The target is the ribonuclease P protein component from Actinomycetota.

Target sequence: MIGRLGTRGDFDALRRHGQRARSGPLQLQFLASVSTPRSTRVGYAIGRSVGNAVIRNRTRRRLRSIMTDLSSSESLLPCGDYLIRVQPAASQATFTELKDWTQTMLSDLKARS

Starting minibinder: MIKVRITKAEAEALVNALEARYPDAFAYWDEDDDRFWVMLPDGSVFVEYDGETDTAYLWYDEAAQ

The two are predicted to dock like this:
Amino acid sequence: MIGRLGTRGDFDALRRHGQRARSGPLQLQFLASVSTPRSTRVGYAIGRSVGNAVIRNRTRRRLRSIMTDLSSSESLLPCGDYLIRVQPAASQATFTELKDWTQTMLSDLKARS
Amino acid sequence: MIKVRITKAEAEALVNALEARYPDAFAYWDEDDDRFWVMLPDGSVFVEYDGETDTAYLWYDEAAQ
């Protein structure tokens, strides 16, 4: 089950200590879970430059679906905190493009760990 | 870091202003959760609103002035 990334401290820890990846209009920060039980939380940083509320909610829903599908396996989505920053071009992307960019970023993180 | 309680309206105005001035800021707007925030890339300023508690805060580093 994917949780909600919750507090300023969580965002600051990601900024200071997280691993980073980028693919297309997406950027990802990841900090592996060290606590027990292990958990996965995701935040979607989608600013108003991406579009109006309808556009932002649609983009968030598609990214959430992608991350939820990946969360079926820890080998696909390691437990930890994820912050996905979305640049404006993502609102015009297909679901397949968003999925491919997301998987590319996760592959890059695994290659560096 | 200094934490200041502010109103929802003040938080929204600050997030809009910071997002406009700092294109690299991390901004979050979730109308379904009634929650928004912004964080500058260096972490020197954070503004947040949480609709569950109806609370908003401005966080900033004194040394960042």

All structures and changes in binding described here come from prediction, not from experiment.

The first design, D42L, ranks far worse than the starting binder. Asp42 lies in a binder loop, where its backbone forms a hydrogen bond with the target's Arg15. With leucine there, the binder cannot be placed reliably on the target. Leucine has the same backbone groups, so the difficulty may lie in putting a hydrophobic side chain in a loop that prefers a polar one.

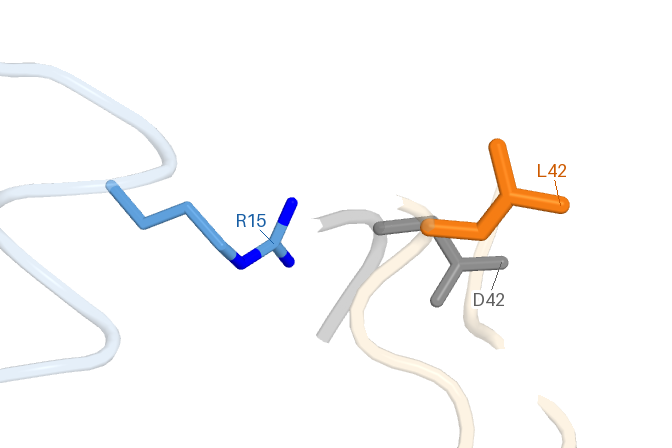
The D42L edit near the target's Arg15, with the old side chain in gray, the new one in orange and target residues in blue. Here and below, any dashes link polar atoms that lie close in one sampled model; the discussion ignores those that don't recur across predictions.

W37R/F46L is predicted to impair binding severely. On neighboring binder strands, Trp37 rests against the target's Phe11, Ala45 and Leu83, and Phe46 against its Arg8 and Phe11. The edited design yields no dependable model of the complex. Putting a charge on this largely hydrophobic patch and removing an aromatic ring could each be costly, but their effects cannot be separated.

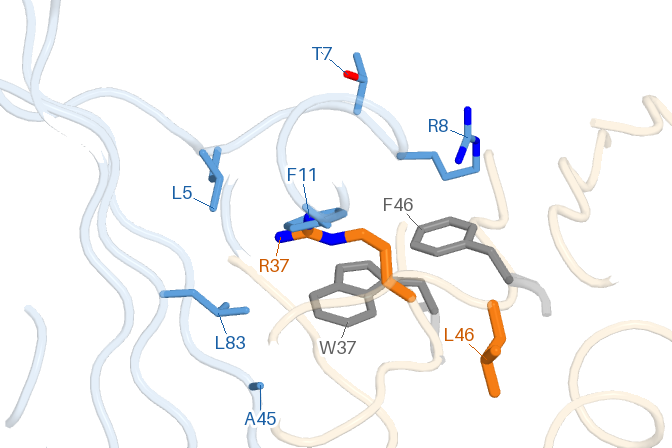
W37R/F46L laid onto the earlier design's pose, with target residues including Arg8, Phe11, Ala45 and Leu83.

With E19D, predicted binding is reduced. Glu19, in the binder's first helix, lies along the target's Gly47 and Arg48 and hydrogen-bonds to the Arg48 backbone. Aspartate, one carbon shorter, keeps that bond but loses the packing. Despite new polar contacts elsewhere, the binder also loses its Glu12 salt bridge to Arg48 and its Ala27 backbone bond to Gly47, which suggests that glutamate's reach helps seat this region.

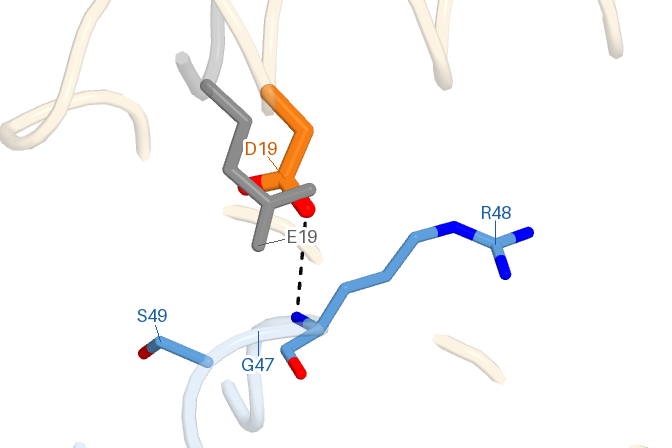
The E19D edit beside the target's Gly47, Arg48 and Ser49.

W59Y is predicted to be harmless, though it brings no gain. In the binder's fifth strand, tyrosine leans on the target's Arg8 just as tryptophan does, so a smaller aromatic ring seems sufficient. The starting binder remains the running best.

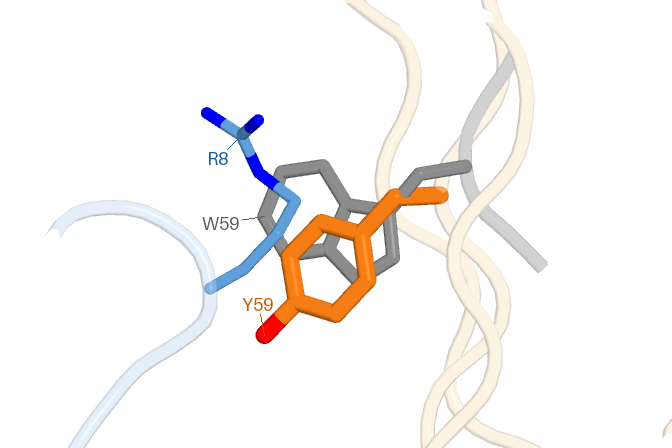
The W59Y edit next to the target's Arg8.

M1V/F26L comes out ahead in the prediction and becomes the running best. At the binder's N-terminus, valine only grazes the target's Arg8, against which methionine rested. In the second strand, Phe26 contacted the target's Gln29, Leu83 and Arg85, whereas Leu26 settles against Ala45 and Arg85. The binder's Asp61 gains a salt bridge to the target's Arg16, while the backbone bonds from binder residues 24 and 25 to Arg85 disappear. Leucine may fit the target's sheet more comfortably, but neither edit can be credited alone.

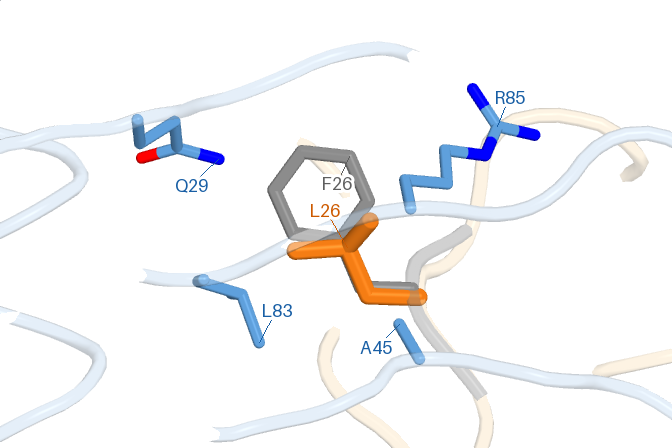
The F26L edit among the target's Gln29, Ala45, Leu83 and Arg85.

L26D ranks worse than this new running best. Aspartate stays against the target's Ala45 and trades leucine's packing on Arg85 for a salt bridge, while the binder's Pro23 loses its backbone bond to that arginine. The ion pair probably fails to repay the cost of stripping water from a carboxylate in a partly nonpolar site.

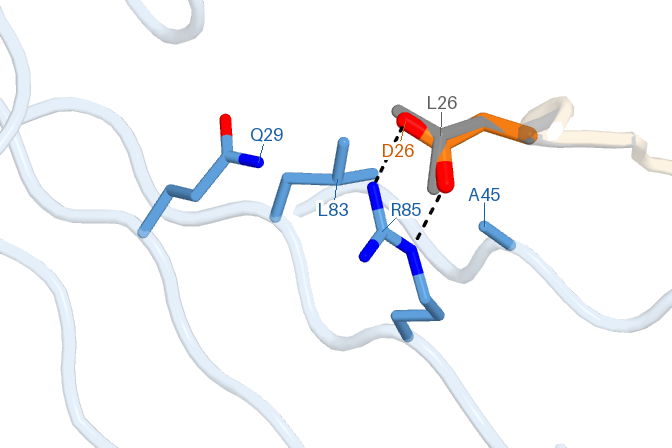
The L26D edit with the target's Gln29, Ala45, Leu83 and Arg85.

A25N is predicted to improve binding and is carried forward. Ala25, in the loop before the binder's second strand, has only marginal contact with the target's Arg85. Asn25 hydrogen-bonds to it through the backbone, as Pro23's bond to the same arginine lapses. The binder's Trp29, Asp32 and Arg35 also gain packing, although Asp61 loses its salt bridge. Since the new bond uses the main chain, asparagine may act by favoring a suitable loop shape.

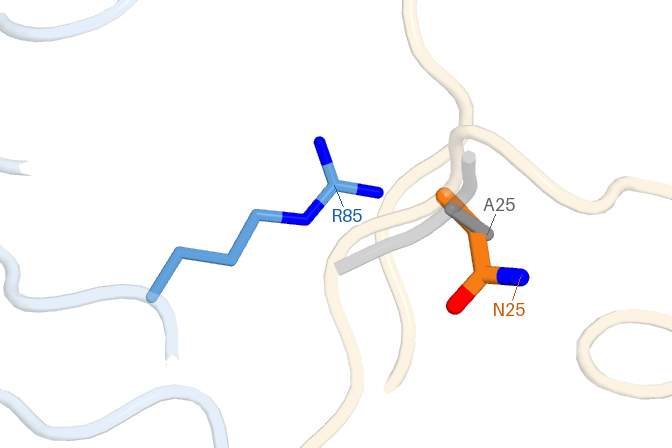
The A25N edit beside the target's Arg85.

In the same loop, P23G comes out far behind in the prediction. Proline only brushes the target's Arg85, and glycine makes no consistent contact. Yet the binder loses Glu19's bond to the target's Arg48, Leu26's packing against Arg85 and Ala27's backbone bond to Ile46. Proline restricts the backbone and glycine frees it, so a likely explanation is that a rigid loop holds the adjoining helix and strand in position.

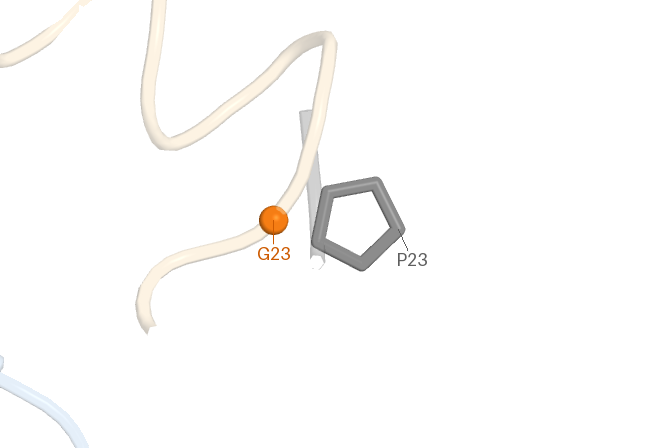
The P23G edit, with no target residue close enough to be drawn.

Y28D ranks better and takes over as the running best. In the binder's second strand, Tyr28 lies against the target's Tyr44 and Arg60. Aspartate keeps contact with Tyr44, adds Ala45, hydrogen-bonds to the Ile46 backbone and forms a salt bridge with Arg60, while the binder's Asp32 gives up its own bridge to that arginine. The backbone bond from the binder's Pro23 to Arg85 also returns. Unlike at position 26, a carboxylate here finds both a positive charge and a backbone partner, which may explain the different outcome.

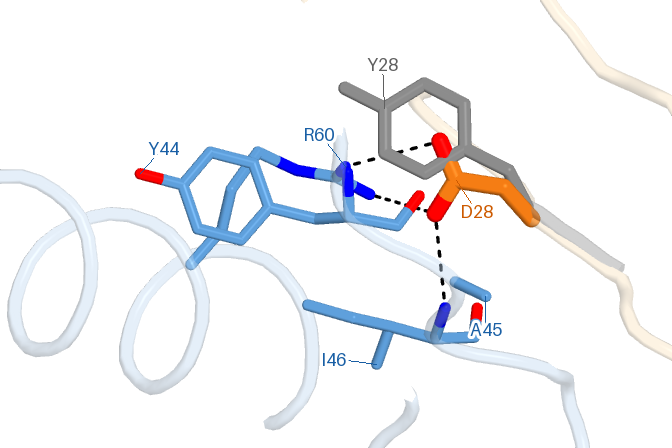
The Y28D edit among the target's Tyr44, Ala45, Ile46 and Arg60.

Predicted binding is greatly reduced by E19L/L26N. The binder's Leu19 cannot make glutamate's hydrogen bond to the target's Arg48 backbone and has no lasting contact. Asn26 scarcely reaches Arg85 and leaves Ala45. The binder shifts on the target, losing the Glu12 salt bridge and the Pro23 bond. Both positions lose the chemistry that seemed to suit them, so either edit could be responsible.

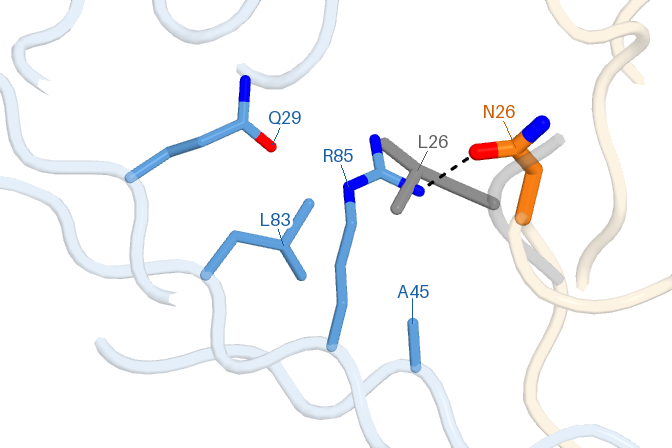
The L26N edit near the target's Gln29, Ala45, Leu83 and Arg85.

E31D/D33E leaves predicted binding essentially unchanged and is not kept. In this acidic binder loop, Asp31 preserves glutamate's contact with the target's Ala53 and its salt bridge to Arg56. The longer Glu33 forms a salt bridge to the target's Arg4, which Asp33 hardly reached. The loop appears tolerant of length when its charges are retained, and the added ion pair brings no evident benefit.

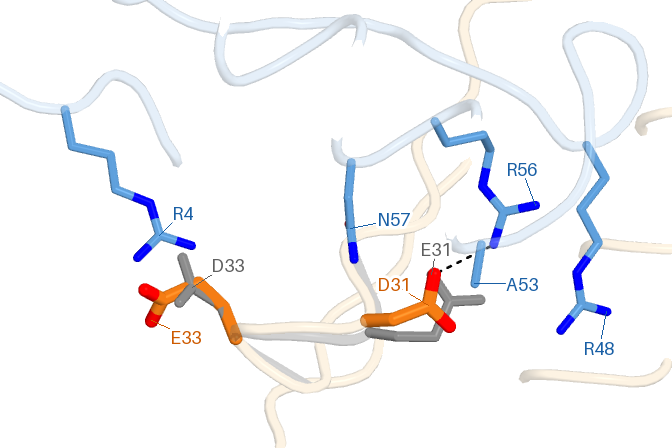
The E31D/D33E edits with target residues including Arg4, Ala53 and Arg56.

A27F is predicted to be very harmful. Ala27 pairs the binder's second strand with a target strand through backbone hydrogen bonds to Ile46 and Gly47. Phenylalanine presses against Gly47 and keeps only the Ile46 bond, and the binder's Glu12, Pro23 and Trp29 each lose a contact. The ring probably leaves too little room for the strands to pair closely.

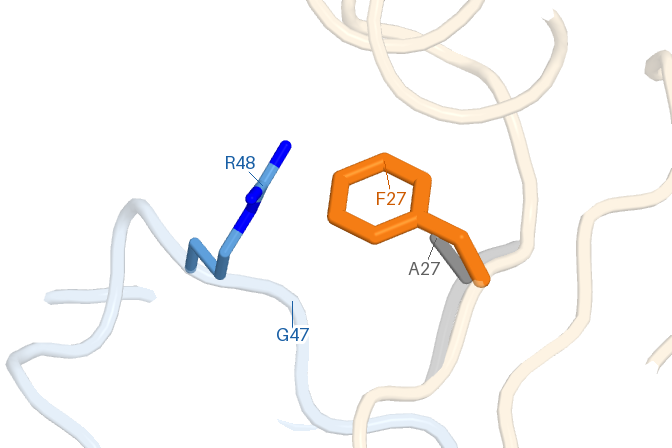
The A27F edit against the target's Gly47 and Arg48.

E19W/R35L ranks far worse than the running best. The binder's Trp19 spreads over the target's Gly47, Arg48 and Ser49 but lacks glutamate's hydrogen bond. In the third strand, Arg35 rested against the target's Arg4, despite their like charges, and bonded to the Gly6 backbone, whereas leucine has no stable contact. The Glu12 salt bridge and the Ala27 bond to Gly47 are lost too. The blame cannot be divided, but the added nonpolar contact does not appear to make up for the missing polar ones.

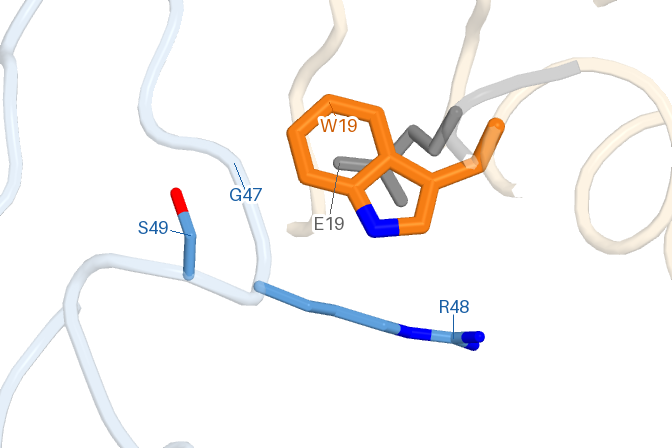
The E19W edit beside the target's Gly47, Arg48 and Ser49.

V1W is predicted to impair binding. Tryptophan lies against the target's Arg8 more fully than valine does, but the binder's Asp61 loses both its salt bridge to the target's Arg16 and an unfavorable approach to Asp12. These mixed changes do not clearly explain the result, although bulk at the terminus may disturb the binder's position.

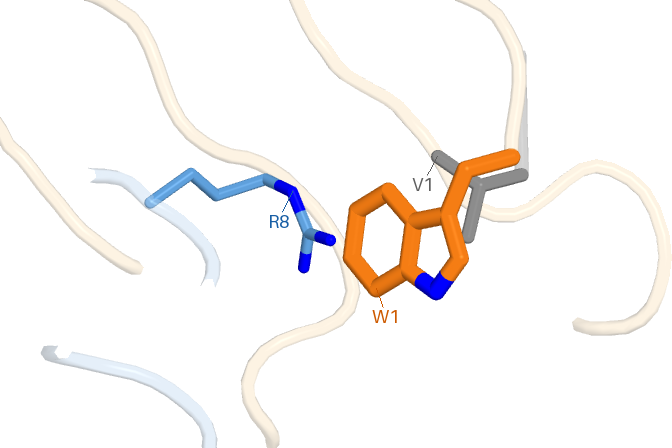
The V1W edit next to the target's Arg8.

D24S makes no appreciable difference to the prediction. Aspartate and serine both sit at the edge of contact with the target's Arg85, so this binder loop position seems not to need its charge. The running best stays as it is.

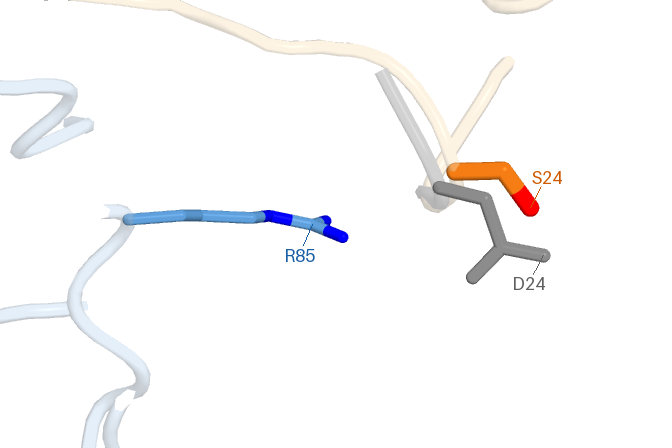
The D24S edit near the target's Arg85.

With D42N, predicted binding is about the same, and the edit is not adopted. Asparagine keeps the backbone bond to the target's Arg15, though the binder's Leu26 loses contact with Ala45. Set beside D42L, which was made on the starting binder, this suggests that the loop needs a small polar residue more than a negative charge.

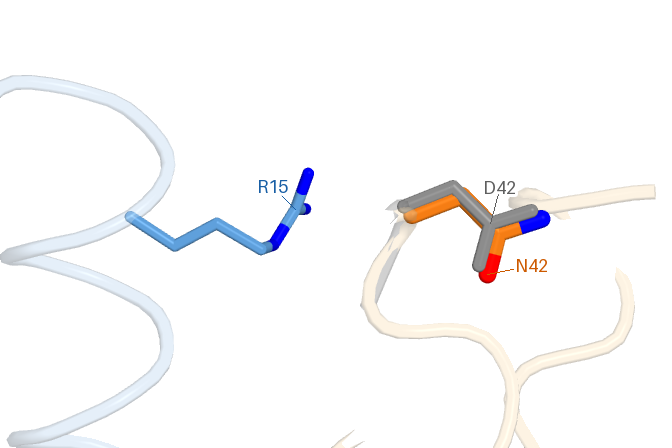
The D42N edit near the target's Arg15.

The best design overall carries M1V/A25N/F26L/Y28D. It ranks far better than the starting binder, and its interface is predicted with confidence.

Final sequence: VIKVRITKAEAEALVNALEARYPDNLADWDEDDDRFWVMLPDGSVFVEYDGETDTAYLWYDEAAQ

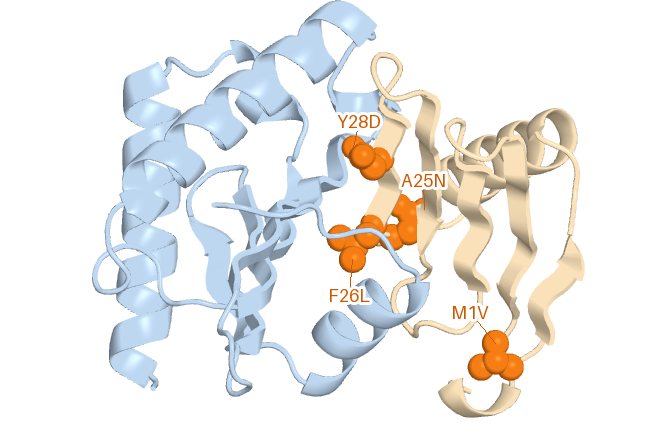
The final complex, with the target in pale blue, the binder in pale orange and the side chains that differ from the start as orange spheres.

The predictions favor a binder whose second strand pairs closely with the target's Ile46 and Gly47. That strand does best with a small residue at 27, leucine rather than aspartate at 26, and aspartate at 28 facing the target's Arg60, while Trp29 lies over Gly47 and Arg48. The preceding loop benefits from a rigid Pro23 and from Asn25. The binder's Glu12, Asn16 and full-length Glu19 engage the target's Arg48, and acidic residues at 30 and 31 meet Arg60 and Arg56. The binder's Trp37, Met39 and Phe46 cover the patch around the target's Phe11, although the evidence for keeping Trp37 and Phe46, like that for Arg35, comes from paired edits.

Binder positions 24, 31, 33 and 59 tolerate modest substitutions, and 42 accepts aspartate or asparagine. The predictions argue against bulk at 1 or 27, glycine at 23, leucine at 42, and any added salt bridge or packing that comes at the expense of the contacts holding the paired strands together.